# A minibinder on the strands and loops of an OstA family protein

The surface covered by the binder belonged to an OstA family protein from Legionella and was built largely of strands and loops, with lysines set among nonpolar side chains. The target sequence may represent a single domain.

Target: MLRFNNLKNYFLGITLFTIFFSKAFAYPHSEKIVNASSLAIKYSANSIINLPDKQGTLLKGNVKITINPLTYLSADKVLIKFADKKQKTIREFIIFGEGSLKKKQQVSHFKDGIYNLAKTKLTAEKIWQ

Starting minibinder, 63 residues: GRYEVDWDDKSFSLKDLETGDEVYVDFKGMTEAEKQEFFKVAFNPEGQRELLRAAREAAEAAQ

Backbone model:
């Protein structure tokens, strides 16, 4: 078993394997919007402002979003972006300033993030714990 | 933003969107304590740079 305190050797082996697979599967950059039921996502904030002309809802103040029972997003200001005009499918959350993302046991803090629901990926300027 | 990150119980991935460097870590065979120590590195800016540097060096060595 590889010990965590020998991190360089462990990362080198895993990194090489991952990079090989990435280069062996050349696929174009494509975004596929997977419908995420808005009924499964709950949110609260001090202020909730609908912006239908931007297909979004702006959340301000003590924002808490439960994406699923193990995934939580917190921030002071979040723009919900929908994939459709009827606002049935959330595409992403745009977080202004600092936020936190908890997935199960791990919490990551971040600055100026975008969380894409279909990809389950966070893009941010900074990421820390 | 510059970084794209994802994680779950089985793996962690990090991509530097400015350079295109990326790293993927499979947790197979790791204990929970080992995973927690890994996340202390992965959610640290210097740790992120070290992970991405190691990935780039491994890719160059494989060429």
């Amino acid at each position: 078993m590889l010990r965590f305190n020998n991190l360089k050797n462990y990362f080198l082996g895993i990194t090489l394997f991952t990079i090989f697979f990435s280069k062996a599967f050349a696929y174009p950059h494509s975004e596929k919007i997977v419908n995420a039921s808005s009924l499964a996502i709950k949110y609260s904030a001090n202020s909730i402002i609908n912006l239908p002309d931007k297909q979004g809802t702006l959340l301000k103040g003590n924002v808490k979003i439960t994406i699923n029972p193990l995934t939580y997003l917190s921030a002071d200001k979040v723009l919900i972006k929908f994939a459709d005009k009827k606002q049935k499918t959330i595409r992403e959350f745009i977080i202004f300033g600092e936020g936190s993302l908890k997935k199960k046991q791990q919490v990551s803090h971040f600055k100026d993030g975008i969380y894409n629901l279909a990809k389950t990926k966070l893009t941010a300027e900074k990421i820390w714990q | 933003g510059r970084y794209e990150v994802d994680w779950d119980d089985k793996s962690f991935s990090l991509k530097d969107l400015e350079t295109g460097d990326e790293v993927y870590v499979d947790f197979k065979g790791m204990t929970e304590a080992e995973k927690q120590e890994f996340f202390k590195v992965a959610f640290n800016p210097e740790g992120q740079r070290e992970l991405l540097r190691a990935a780039r060096e491994a890719a160059e060595a494989a060429q």

Nothing was measured: the structures were computed, and every effect on binding reflects how a predictive model rated the interface. Each variant was made by editing the best binder so far, called the template, and was compared with it.

## The binder's helices and third strand

M30F/A55G was predicted to be helpful and became the template. Neither Met30 nor Phe30 held a steady target contact, while Gly55, unlike Ala55, grazed target Phe21 and Phe25. The pose shifted, and binder Asp9 lost its salt bridge to target Lys104. Removing a methyl group may have let the second helix approach the aromatic rings, but neither edit was tested alone.

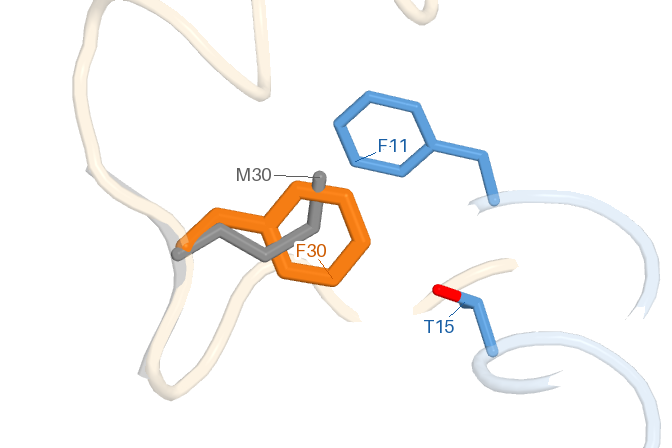
M30F near target Phe11 and Thr15, with the old binder laid onto the new pose; old side chains are gray, new ones orange and target residues blue. Throughout, dashed lines are the polar contacts of just the one model drawn; the text counts only contacts that most of the models share.

R2K/E46Y/L51I came out behind in the prediction. Arg2 had formed a backbone hydrogen bond with target Ala124, whereas Lys2 lay against target Thr123 in a shifted pose. Tyr46 lost a glancing contact with target Lys8, and Ile51 newly met target Phe17. The added nonpolar contact may not have made up for the weakened strand pairing.

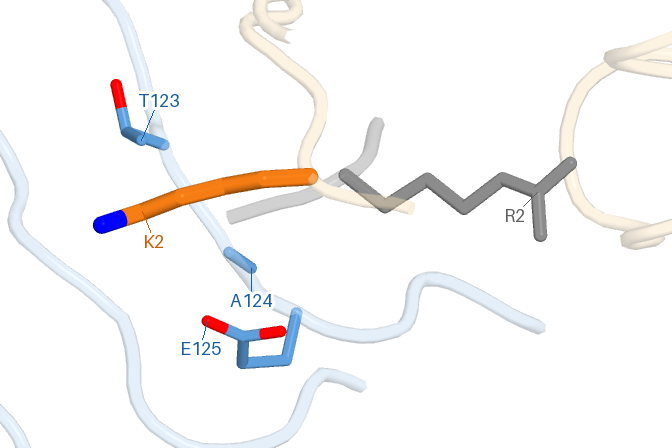
R2K beside target Thr123, Ala124 and Glu125.

With E22V/V25N/D26M, the predicted harm was large, and the binder could not be placed reliably. Of these third-strand residues, only Glu22 had reached the target, brushing Phe25 and Tyr27, so the contacts explained little. Asparagine favors strands less than valine does, and the binder's own fold may have suffered.

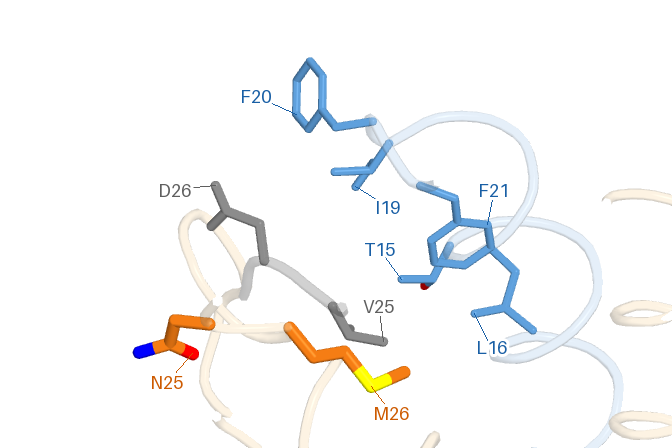
D26M and V25N laid onto the template's pose, near target Leu16, Ile19, Phe20 and Phe21.

## The strand edge and target Ile127

K40M/F43T fell far behind in the prediction, leaving the pose uncertain. Lys40 had only skimmed target Gln129, but Phe43, in a binder loop, had rested against target Ser108, Ile127, Trp128 and Gln129, with a backbone hydrogen bond to the last. A small, polar threonine could hardly cover that patch, making it the likelier cause.

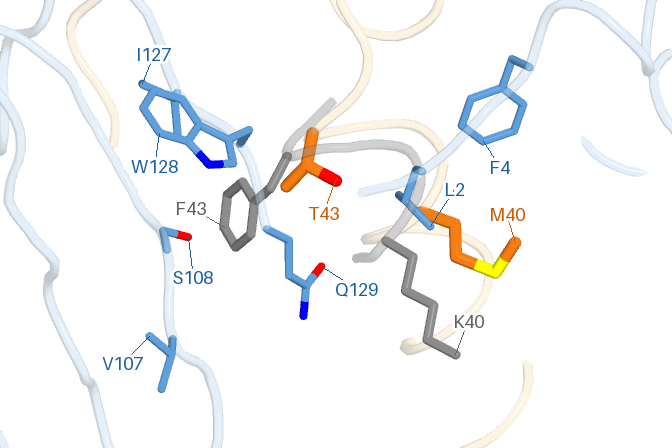
F43T and K40M with target Ser108, Ile127, Trp128 and Gln129.

E4M/Q48L was predicted to be harmful. Met4 still lay along target Lys121 but could not reproduce the salt bridge of Glu4. Leu48 touched target Ile127, whose backbone had been hydrogen-bonded to Gln48. The pose moved, and binder Arg2 lost its backbone bond to target Ala124. Both edits replaced a polar interaction with a nonpolar contact, apparently a poor exchange here.

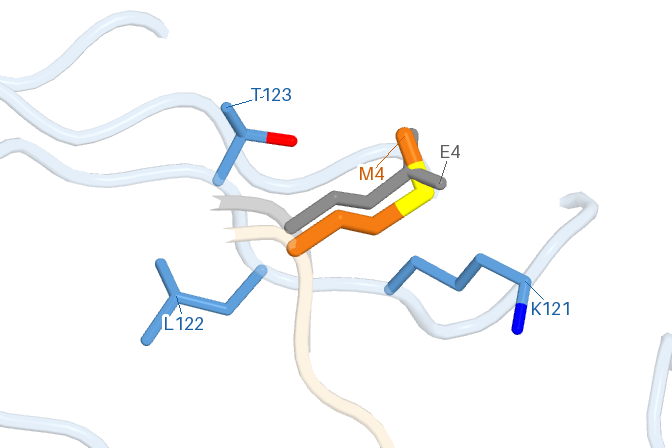
E4M next to target Lys121, Leu122 and Thr123.

On its own, Q48N also came out behind in the prediction. Asn48 contacted target Ile127 without the hydrogen bond, although binder Asp9 regained its salt bridge to target Lys104. Asparagine carries the same amide as glutamine on a chain one carbon shorter, which suggested that reach mattered as well as polarity.

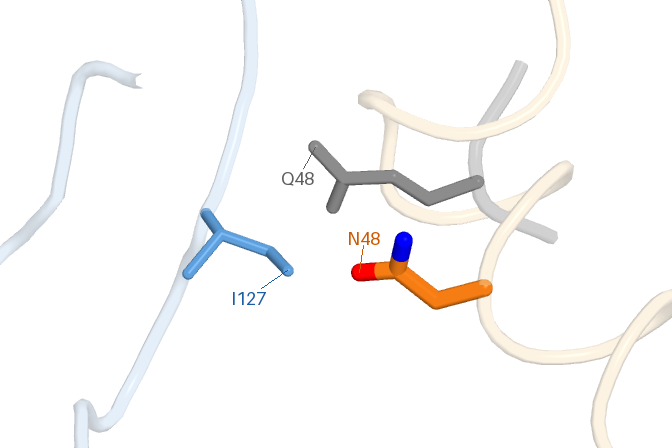
Q48N beside target Ile127.

The prediction put G1S ahead, and it was carried forward. Ser1, like Gly1, only skimmed target Ala124 and Glu125, so the gain probably arose elsewhere. Binder Arg2 exchanged its backbone bond with target Ala124 for contact with that residue and a hydrogen bond to the backbone of target Asp112. Binder Asp9 recovered its salt bridge, while binder Trp7 lost a hydrogen bond to the backbone of target Lys103.

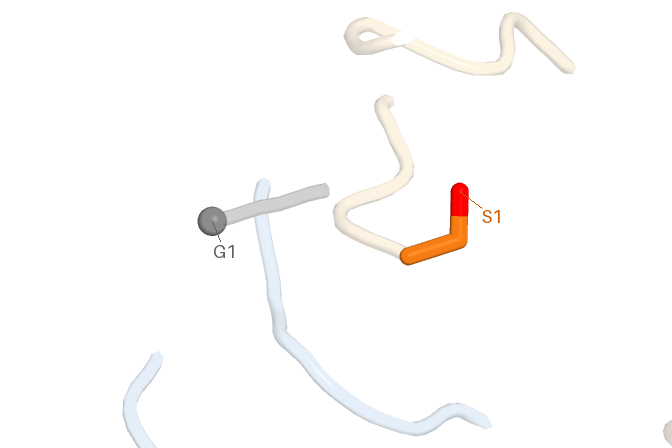
G1S, with the old binder laid onto the new pose and no target residue near enough to draw.

## Strand and helix faces

Q36T/A54L was predicted to be harmless but no improvement, so the template stayed. Thr36 made a faint new contact with target Gln106. Ala54 had grazed target Phe21 and Phe25, whereas the larger Leu54 met target Leu16 and Ile19. As the pose shifted, binder Phe30 and Ala58 left target Phe20 and Phe25, respectively, so nonpolar gains and losses may have cancelled.

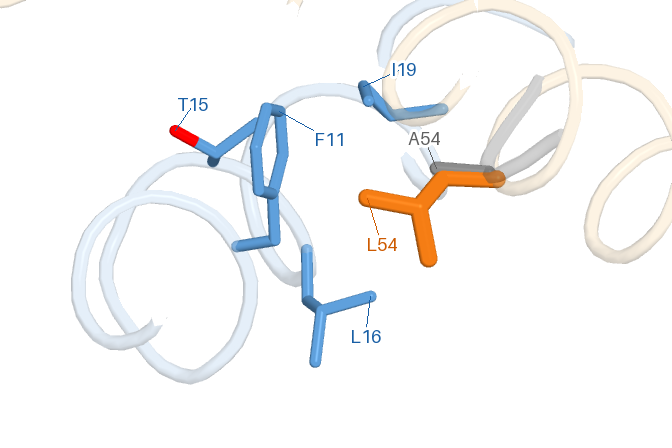
A54L near target Leu16 and Ile19, with the old binder laid onto the new pose.

V5T/F38Y was predicted to be very harmful and gave no dependable pose. Val5 had paired its backbone with target Leu122 and nestled against that residue and Ile127, while Phe38 had met target Phe20. Each edit put a hydroxyl into a nonpolar contact, where shedding water without finding a new partner would be costly. Either could have been responsible.

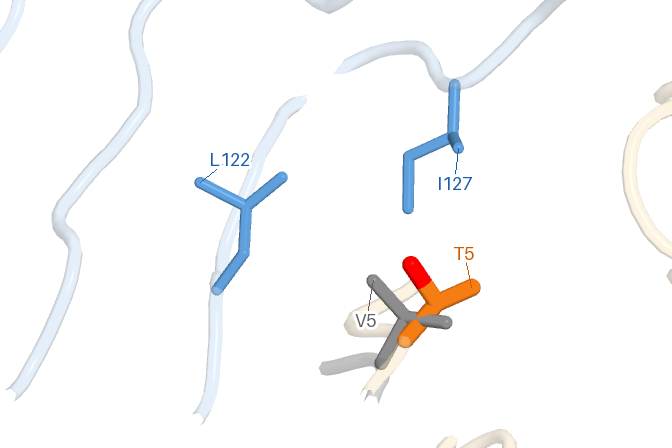
V5T laid onto the template's pose, with target Leu122 and Ile127.

E4H/Y24T/R53W likewise came out far behind, with no trustworthy placement in the prediction. Glu4 had contacted target Thr123 and formed a salt bridge with target Lys121, which histidine could not replace. Tyr24 had lain against target Ala26 and His29, its backbone bonded to Ala26. Arg53 had no steady contact. Losing the charge and the aromatic ring may both have contributed.

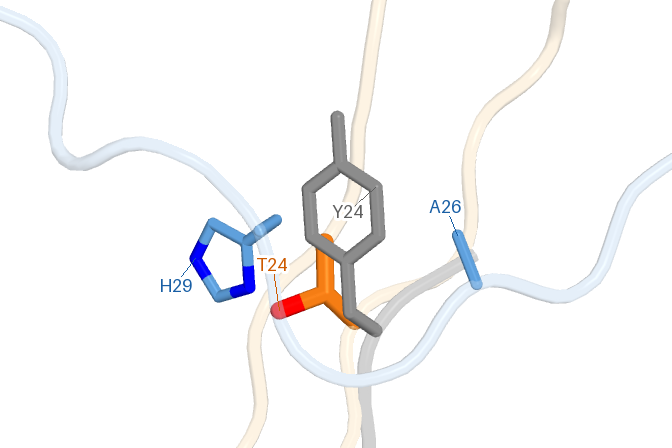
Y24T laid onto the template's pose, with target Ala26 and His29.

Taken singly, Y24R was predicted to be harmful. Arg24 met target Phe25 instead of Ala26 and His29, and the backbone bond disappeared. In the shifted pose, binder Val23 and Ala58 left target Phe25, although binder Trp7 regained its bond to target Lys103. A flexible, charged side chain seemed a poor substitute for the flat ring.

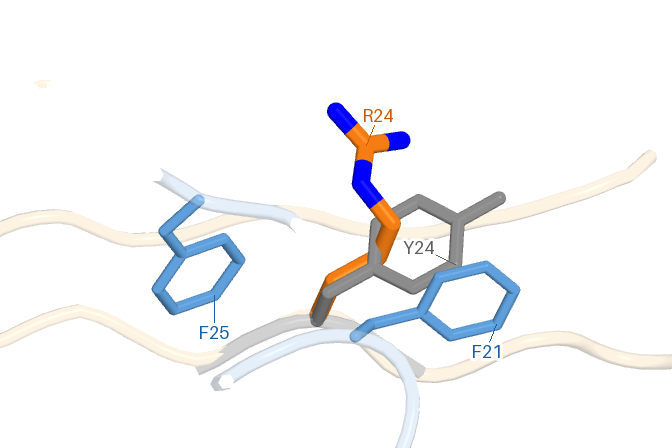
Y24R near target Phe21 and Phe25, with the old binder laid onto the new pose.

E37A finished level in the prediction and was not kept. Neither side chain at this first-helix position made steady contact with the target. Binder Val23 and Phe30 lost their respective contacts with target Phe25 and Phe20, at no evident cost.

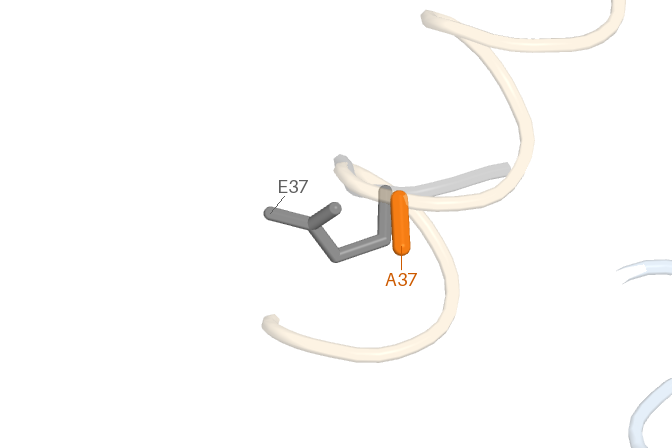
E37A, with no target residue near enough to draw.

For D6P/A59K, the prediction was very unfavorable and the binding pose unresolved. Asp6 had formed a salt bridge with target Lys103 and a hydrogen bond with target Thr120. Proline offers neither, and it tends to disrupt a strand because it lacks a backbone NH. Lys59 also added bulk and charge where Ala59 had touched target Tyr27, so proline may not have acted alone.

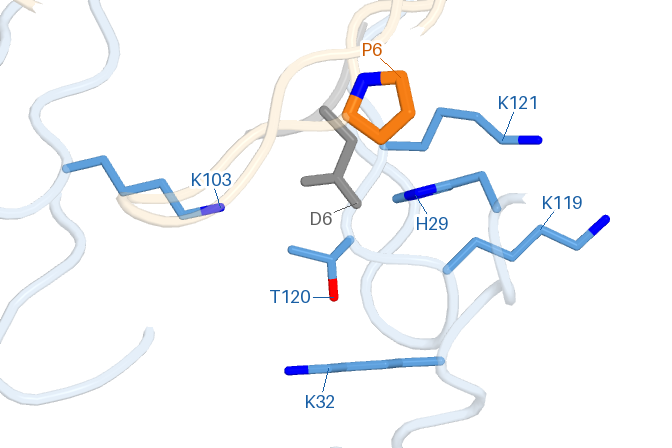
D6P among target Lys32, Lys103, Thr120 and Lys121.

A33E/Q36T/E37A came out ahead in the prediction and became the template. Positions 33 and 37 had no steady target contact before or after, and Thr36 merely brushed target Gln106, so the contacts did not explain the gain. Q36T and E37A had each appeared in a neutral variant, which hinted at A33E or the combination without isolating either.

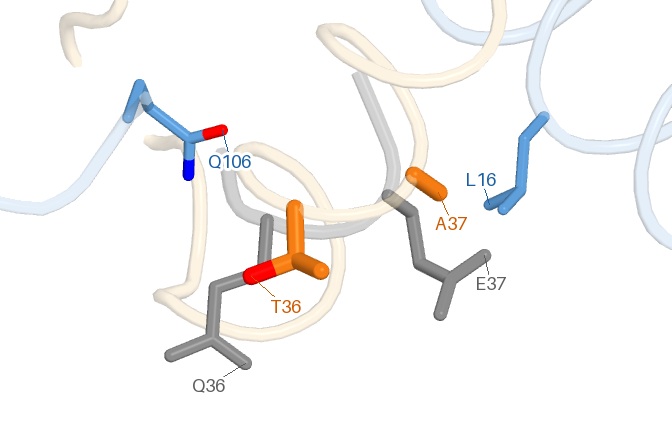
E37A and Q36T, with target Leu16 and Gln106.

## The target's phenylalanines and Thr123

L51Q was predicted to be very harmful. In this template, Leu51 lay against target Phe17, whereas Gln51 held no steady contact. The pose shifted, and binder Arg2 lost its bonds to target Asp112 and Glu125, though binder Ser1 and Arg2 gained backbone hydrogen bonds. A polar amide was probably ill suited to the aromatic surface that leucine had covered.

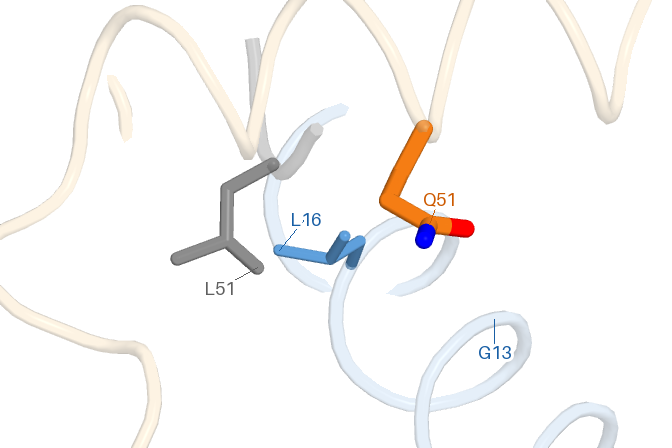
L51Q near target Gly13 and Leu16, with the old binder laid onto the new pose.

F30Y/E32Y lost ground in the prediction. Phe30 had touched target Phe20 and Lys23, but Tyr30 kept only Lys23. Tyr32, like Glu32, just grazed target Gln105, and binder Asp9 lost its salt bridge to target Lys104. The hydroxyl at position 30 may have disfavored the contact between rings.

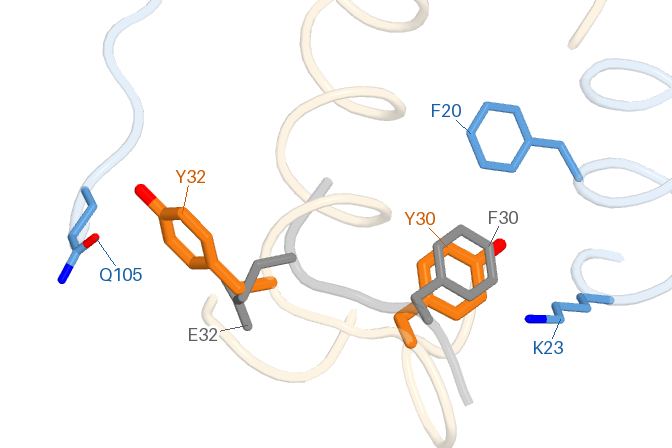
F30Y and E32Y with target Phe20, Lys23 and Gln105.

The prediction placed Y3H/V25S/Q48Y far behind. His3 kept the backbone bond to target Ala124 and added contact with target Ile127. However, Ser25 gave up the contact of Val25 with target Phe25, and Tyr48 lost the hydrogen bond to target Ile127. The pose shifted, breaking a salt bridge between binder Asp6 and target Lys32. Several losses probably added up.

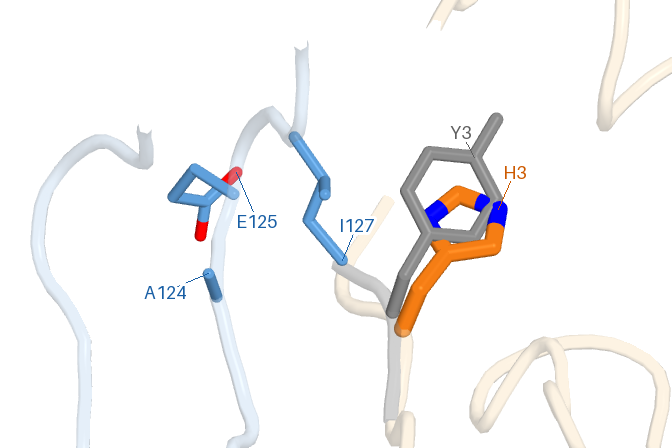
Y3H beside target Ala124, Glu125 and Ile127.

Y24M was predicted to be harmful. Tyr24 rested on target Pro28 in this template, while Met24 found no steady partner. Aromatic rings stack well on proline, and together with the arginine result this suggested that shape counted for more than length or hydrophobicity.

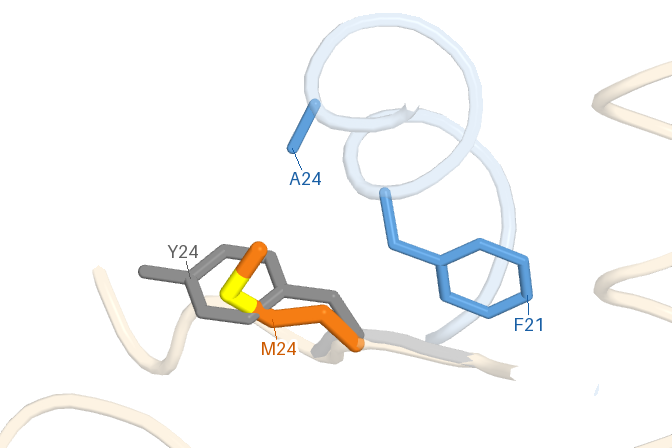
Y24M near target Phe21 and Ala24, with the old binder laid onto the new pose.

L17F came out behind in the prediction. Phe17, in a binder loop, met target Thr123 just as Leu17 had. Binder Ser1 gained contacts and binder Arg2 recovered its backbone bond to target Ala124, but Arg2 lost its bonds to target Asp112 and Glu125. The larger ring may have disturbed the binder's N-terminus.

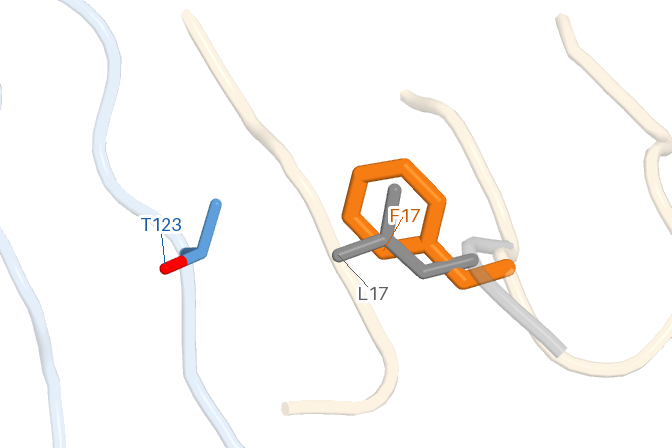
L17F beside target Thr123.

## What the target wants from a binder

The best design combined G1S, M30F, A33E, Q36T, E37A and A55G. It came out far ahead of the starting binder in the prediction, with a confidently modelled interface.

Final sequence: SRYEVDWDDKSFSLKDLETGDEVYVDFKGFTEEEKTAFFKVAFNPEGQRELLRAGREAAEAAQ

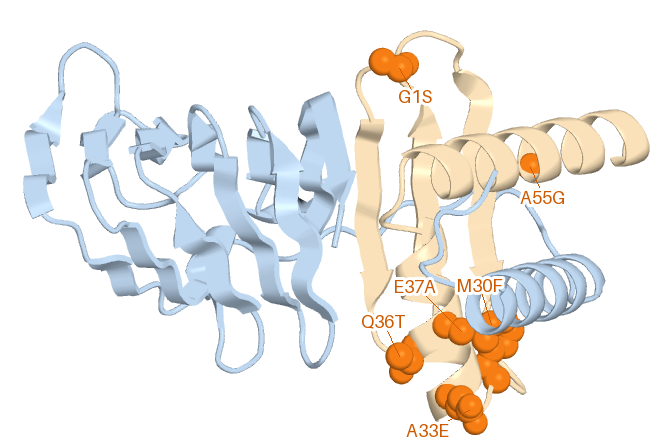
The final complex, with the target pale blue, the binder pale orange and side chains that differ from the start as orange spheres.

The predictions favored a first strand paired with target Leu122 and Ala124, with a nonpolar side chain at binder position 5. Acidic residues at binder positions 4, 6, 8 and 9 matched the target's lysines, and binder Arg2 reached target Asp112 and Glu125. Binder Trp7, never edited, and Phe43 supplied broad aromatic contacts around target Ser108.

Along the target's aromatic stretch, the predictions favored nonpolar residues at binder positions 25, 30 and 51, with tyrosine at 24. Single edits gave the firmest support, pointing to Ser1, Leu17, Tyr24, Gln48 and Leu51 in the binder. The changes to avoid, on these predictions, were polar groups in nonpolar contacts, a shorter amide at 48 and extra bulk at 17. Combined edits argued less certainly against removing the strand's negative charges, placing proline in it or shrinking Phe43.